# Tuning a minibinder against L-rhamnose 1-dehydrogenase

The starting design is an 84-residue minibinder that lies against L-rhamnose 1-dehydrogenase (NAD(P)(+)) with three helices and a loop. All structures and effects described here are computed, not measured.

Target: MLLADKTVIITGASRGIGRAAARECARQGARVVIGHSGSAQGTQAALSLIEDIKAFGGQAVEVGGDAADPDTGDKLVAGAVEAFGSVDVFVNNAGICPFHSFLDMPREVYLKTVNTNLNGAYFAVQAAANQMKNQGRGGAIIAVSSISALVGGGMQTHYTPTKAGLHSLMQSCAIALGPYGIRCNSVLPGTIATDINKEDLADEEKLAYMTSRTPLGRLGEPDDVAGPIVFLASDMARYVTGASLLVDGGLFVNLQ

Starting design: RKFSEPVLDELLLQMMAAAQADFDDDDDNVKEMLQLFLAIAEGDLDEAREKYAKRLAENPNATPEAKKRRMEQVDRLLDEARRR

Backbone model:
Amino acid sequence: MLLADKTVIITGASRGIGRAAARECARQGARVVIGHSGSAQGTQAALSLIEDIKAFGGQAVEVGGDAADPDTGDKLVAGAVEAFGSVDVFVNNAGICPFHSFLDMPREVYLKTVNTNLNGAYFAVQAAANQMKNQGRGGAIIAVSSISALVGGGMQTHYTPTKAGLHSLMQSCAIALGPYGIRCNSVLPGTIATDINKEDLADEEKLAYMTSRTPLGRLGEPDDVAGPIVFLASDMARYVTGASLLVDGGLFVNLQ
Amino acid sequence: RKFSEPVLDELLLQMMAAAQADFDDDDDNVKEMLQLFLAIAEGDLDEAREKYAKRLAENPNATPEAKKRRMEQVDRLLDEARRR
Repeated sequence: MLLADKTVIITGASRGIGRAAARECARQGARVVIGHSGSAQGTQAALSLIEDIKAFGGQAVEVGGDAADPDTGDKLVAGAVEAFGSVDVFVNNAGICPFHSFLDMPREVYLKTVNTNLNGAYFAVQAAANQMKNQGRGGAIIAVSSISALVGGGMQTHYTPTKAGLHSLMQSCAIALGPYGIRCNSVLPGTIATDINKEDLADEEKLAYMTSRTPLGRLGEPDDVAGPIVFLASDMARYVTGASLLVDGGLFVNLQ
Repeated sequence: RKFSEPVLDELLLQMMAAAQADFDDDDDNVKEMLQLFLAIAEGDLDEAREKYAKRLAENPNATPEAKKRRMEQVDRLLDEARRR
């Protein structure tokens, strides 16, 4: 078990990549804090995940809070300490990406995106890092960024800077937090789809077209990102800090 | 309307990033966005919109607010695609 006796906080953990990471961390022996928005749907999804984790003998609790709220990180840390007594890993995954053109970008959409994806993440990482420092036994911080941190998108001028900002934040935190034994890394997922079968798509030729530029020949699944997150969180990654790991089936290097 | 491969690759990446983002939405959002992309690649953007709107309206896991937000985002995406 790669994460035995570690307490892991994951934001945006009710669905998608965050949900898969939470489940895999628990399968690897972690005690998981499932961060979610606090909406009715998010809470129900988090409770469903807790039931799944308990079914295989794992441990989890949930903590609701808006990722854009600068106090949510404190709530997550307090929840982890109350339930499990420590914070050992923090996975920043919560984010939004509303489509908007650059020229017509409403200020409130821009600000909400930055506050959710970058500003809230900064304060949540700060809260987790302070707890790890006070515990005196190191830790790991992983940001779920995107290959969009490395490439642009015309409808995503508000989003791509936040993913590049998370990537950059992990580099700076690796330097600042290294003296406390806290490692800081990013995963950069490519095109990730959930639970899609052939009957949900038009036909196999069109599916093959979608994946033609991905060297591994398929879209990713949330579990494809969960494994790298567990690795970076584990003691197997004890000399890995300030790093960026593409988890994209080769898509980025083949975009030309 | 037929898009070049680089434009389709760029569009797919942006669409999947939006679908993966945490909107406190259900898991069907990713599937619906992939289906929209495939319909866009066929070249009839009005038909792509109609198919997406029908699937979204029938989605039992999305709130009325989420359905409105998603439809507005898709309309902005389709307007951009028409300009490309």

Binder helix 1 runs from target R213 past I147 and Y159 to C97, and the following loop meets target R15 and G95. Helix 2 rests on target I196, K206 and M210, while helix 4 covers target P98, F99, H100 and M155.

Each step makes two substitutions in the parent, the best binder so far, and is compared with it. Their separate effects usually remain uncertain.

## Helix 1 and its neighbors

Problem: Step 1 changes A to L at position 17 and E to R at position 42. What happens?

Solution: Predicted binding is much weaker, and no reliable pose emerges. In the parent, A17 touches target Y159 and E42 forms a salt bridge with target K206. Leucine may fit poorly among the polar groups near Y159, and arginine would face a like charge.

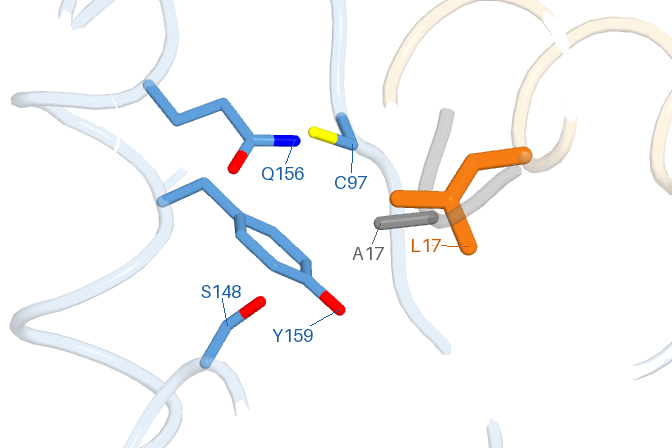
A to L at position 17, laid onto the parent's pose near target S148, Q156 and Y159, with the old side chain gray, the new one orange and target residues blue. Each close-up shows one of several predicted models, with close polar atoms joined by dashes; only those that persist from model to model count as bonds in the text.

Problem: What follows in step 2 from L to F at position 12 and D to L at position 26?

Solution: The pair is computed to be strongly unfavorable, leaving the binder's placement uncertain. L12 lies against target T191, where a ring may be too bulky. D26 only grazes target R15 and Q41, so its contacts explain little.

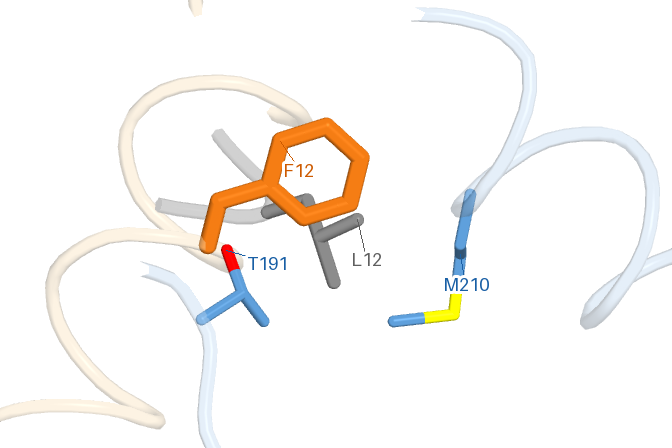
L to F at position 12, with target T191 and M210.

## Helices 2 and 4

Problem: Step 3 tries Q to E at position 73 and L to F at position 77. How does it fare?

Solution: Predicted binding is far weaker, without a trustworthy pose. Both original residues touch target F99, and Q73 hydrogen-bonds to its backbone. Glutamate cannot donate a hydrogen bond, and phenylalanine may crowd the target's ring.

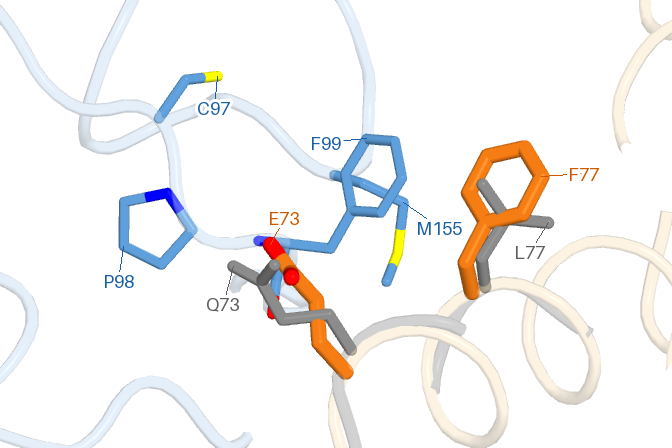
Q to E at position 73 and L to F at position 77, laid onto the parent's pose near target P98 and F99.

Problem: What about step 4, F to P at position 37 and L to M at position 77?

Solution: This is computed to be very unfavorable, and the pose is unresolved. F37 rests on target M210; proline removes that ring and probably disrupts helix 2. That could mask any effect of methionine beside target F99.

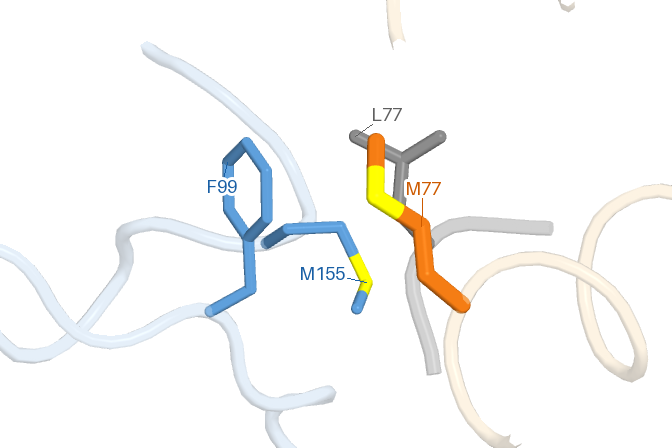
L to M at position 77, laid onto the parent's pose near target F99 and M155.

Problem: Step 5 takes V to L at position 30 and E to V at position 80. What results?

Solution: Predicted binding is weaker, with no dependable pose. The parent's V30 only brushes target R15, A193 and T194, while E80 lies on target M155. Valine may be too short to reach M155, though the contacts leave the cause open.

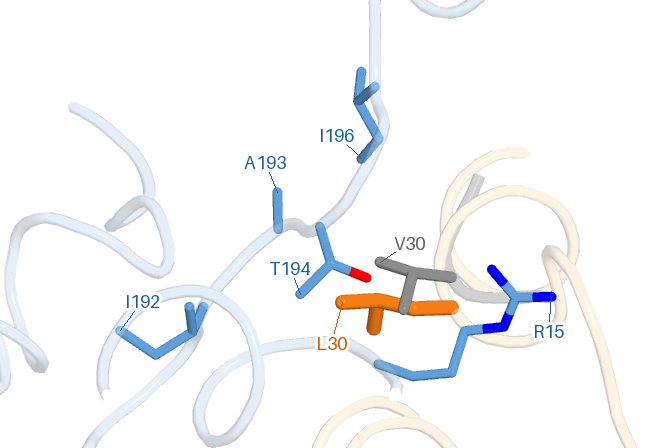
V to L at position 30, with target R15, A193 and T194.

## Around target Y159 and F99

Problem: In step 6, what comes of A to D at position 17 and E to Y at position 80?

Solution: The pair is computed to be favorable and becomes the parent. D17 keeps alanine's contact with target Y159 and adds hydrogen bonds to target S146, S148 and Q156. Y80 covers target G154 as well as M155. A small polar group seems to suit this pocket, which would also fit leucine's result in step 1.

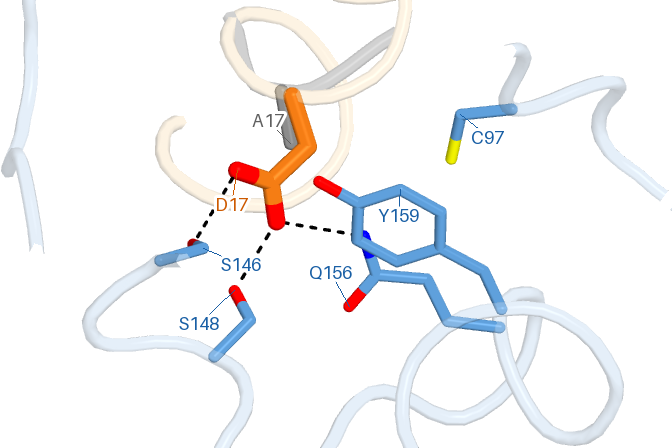
A to D at position 17, with target S146, S148, Q156 and Y159.

Problem: How does step 7 do, with L to F at position 13 and L to Q at position 77?

Solution: Predicted binding becomes much weaker, and no clear pose remains. The leucines sit against target I147 and F99, respectively. Phenylalanine may overfill the first site, while glutamine puts a polar group into a hydrophobic contact.

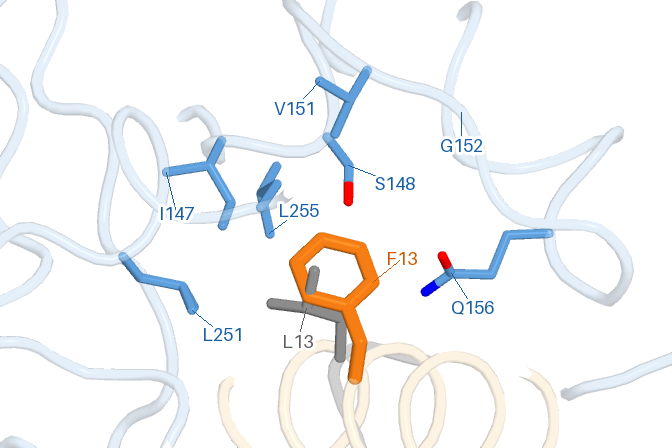
L to F at position 13, with target I147, L251 and L255.

Problem: Step 8 brings A to E at position 18 and Q to P at position 73. What is the effect?

Solution: It is computed to be highly unfavorable, with the pose left in doubt. A18 nestles against target C97 and F99, probably leaving little room for a charged side chain. Proline cannot supply Q73's hydrogen bond to target F99 and may bend helix 4.

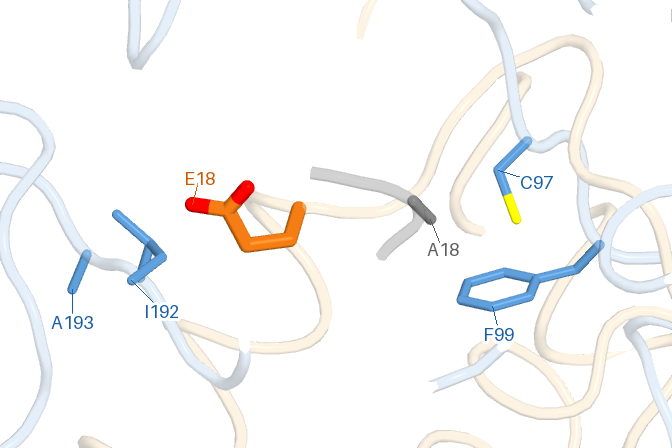
A to E at position 18, laid onto the parent's pose near target C97 and F99.

Problem: What does step 9 give, with E to I at position 10 and M to I at position 15?

Solution: Predicted binding is weaker. E10 hydrogen-bonds to the backbone of target G154, whereas I10 only skims target G152 and G153. I15 nearly loses methionine's contact with target F99. The branched replacements seem to lack the reach of the originals.

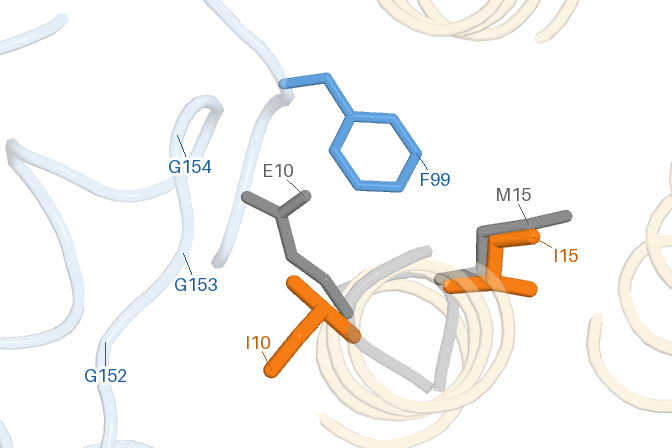
E to I at position 10 and M to I at position 15, with target F99, G153 and G154.

Problem: Step 10 combines D to V at position 25 with Y to E at position 80. Where does that lead?

Solution: The combination is computed to be unfavorable. V25 preserves the backbone hydrogen bond to target R15, but drops a negative charge near it. E80 keeps target M155 and loses G154. This is consistent with a useful Y80, without isolating it.

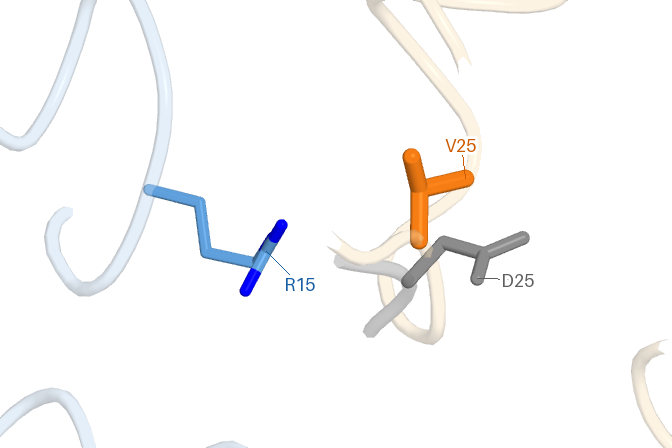
D to V at position 25, with target R15.

## The target's K206–Y209 helix and surrounding loops

Problem: What happens in step 11, with A to M at position 41 and Q to S at position 73?

Solution: Predicted binding is stronger, and this design is the new parent. A41 has no lasting target contact, but M41 reaches target K206 and Y209, plausibly filling a gap. S73 gives up glutamine's packing on target P98 and F99 while retaining the hydrogen bond to the F99 backbone.

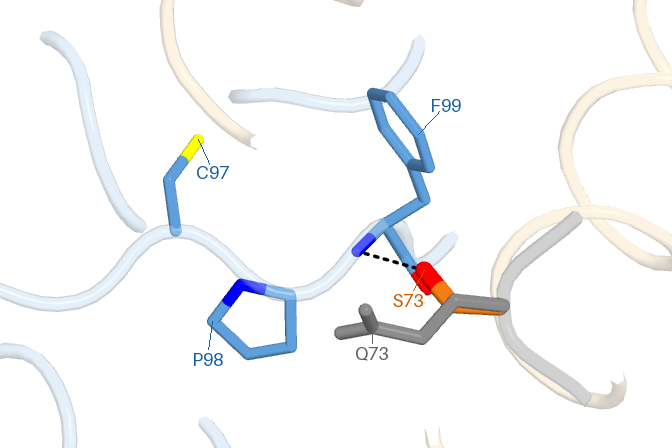
Q to S at position 73, with target P98 and F99.

Problem: Step 12 makes Q to M at position 14 and S to Q at position 73. How does it compare?

Solution: Predicted binding is about the same, so the parent stays. M14 trades hydrogen bonds to the target G154 and M155 backbone for contact with target F99. Q73 regains its packing and also hydrogen-bonds to the target C97 backbone. Gains and losses may cancel.

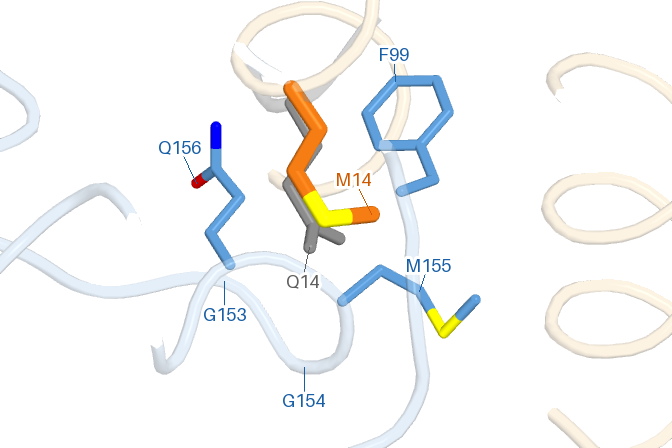
Q to M at position 14, with target F99, G154 and M155.

Problem: What do E to V at position 5 and F to Y at position 23 do in step 13?

Solution: They are computed to be roughly neutral and are not kept. V5 touches target R213 but loses glutamate's salt bridge to it. Y23 leaves target I96 for a site by target G12, S37 and A94, hydrogen-bonding to the target A67 backbone. The added contacts may merely offset those lost.

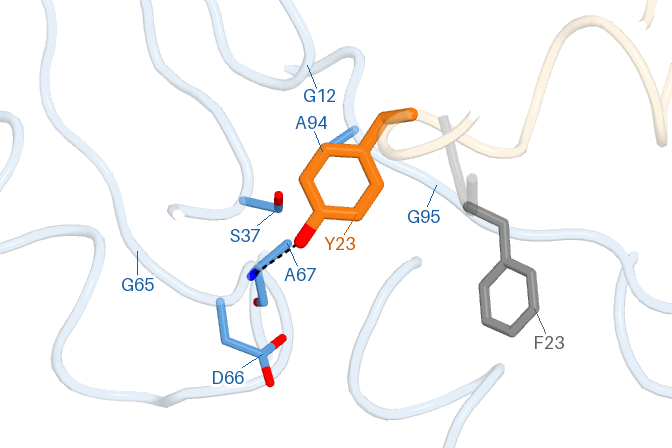
F to Y at position 23, with the parent laid onto the new pose near target G12, S37, A67 and A94.

Problem: Step 14 changes L to I at position 13 and E to D at position 42. What follows?

Solution: This pair is computed to be favorable and is carried forward. Position 13 shifts from target I147 to L251 and L255, a hydrophobic patch that may suit isoleucine's shape. D42 forms a salt bridge with target K206, which the parent's E42 only leans on, although it remains near the like charge of target D203.

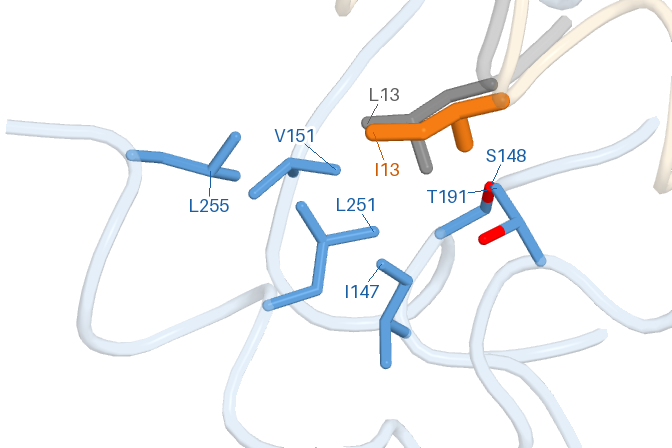
L to I at position 13, with target I147, L251 and L255.

Problem: How does step 15 turn out, with Q to M at position 14 and M to L at position 15?

Solution: Predicted binding is essentially unchanged, and the parent stands. M14 again swaps hydrogen bonds for packing, including on target F99. L15 maintains methionine's contact with F99, which isoleucine nearly loses in step 9.

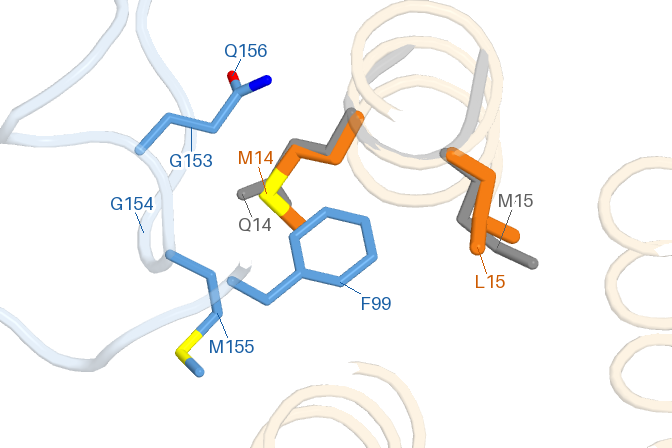
Q to M at position 14 and M to L at position 15, with target F99, G154 and M155.

Problem: Step 16 tests L to S at position 8 and M to I at position 15. What is the result?

Solution: Predicted binding is far weaker. L8 lies on target Y209 and hydrogen-bonds to it through the backbone, while S8 makes no persistent contact. I15 again scarcely reaches target F99, and binder E5 loses its salt bridge to target R213. The start of helix 1 appears to loosen.

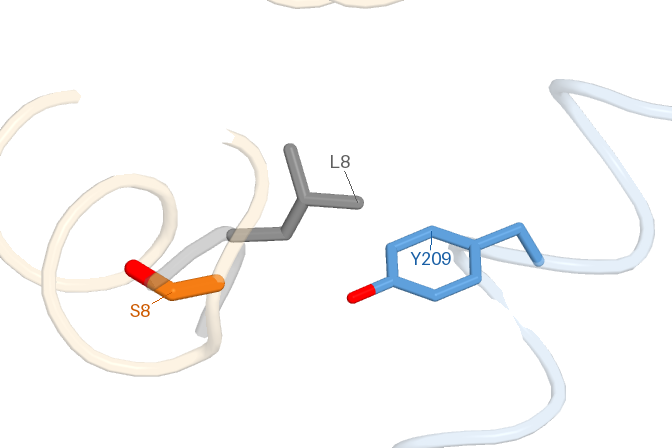
L to S at position 8, with target Y209.

## The whole interface

The best design comes from step 14 and carries I13, D17, M41, D42, S73 and Y80. Its predicted binding is much stronger than the start's, and its modelled interface is confident.

Final design: RKFSEPVLDELLIQMMDAAQADFDDDDDNVKEMLQLFLAIMDGDLDEAREKYAKRLAENPNATPEAKKRRMESVDRLLDYARRR

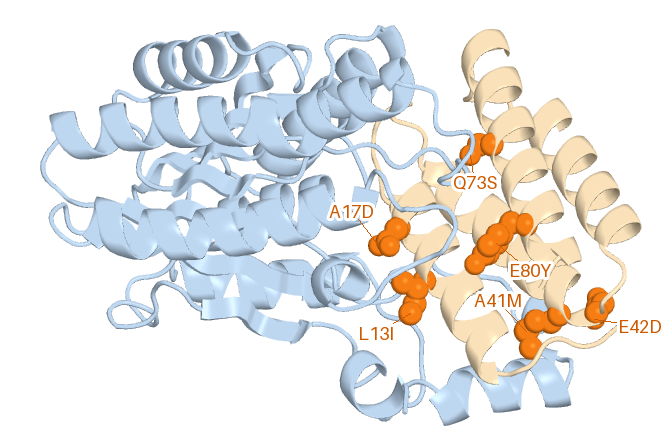
The final complex, with the target pale blue, the binder pale orange and side chains that differ from the start as orange spheres.

The predictions favor a binder anchored by helix 1, with aspartate at 17 among target S146, S148, Q156 and Y159. Around it, they favor aliphatic side chains: L8 on target Y209, L12 on T191 and I13 on L251 and L255. Binder E10 supplies a hydrogen bond to target G154, while position 14 appears to accept glutamine or methionine.

On helix 2, they favor F37 and M41 against the target's K206–M210 stretch, with an acid at 42 facing K206. Target F99 is best served by methionine or leucine at binder position 15, a small residue at 18, a hydrogen-bond donor at 73 and leucine at 77. Binder Y80 covers nearby target G154 and M155.

Designs fare worse in the predictions when they include helical prolines, phenylalanine at 12 or 13, serine at 8, isoleucine at 15, leucine at 17, glutamate at 18 or arginine at 42. Since each comes paired with another substitution, these are cautions rather than isolated causes.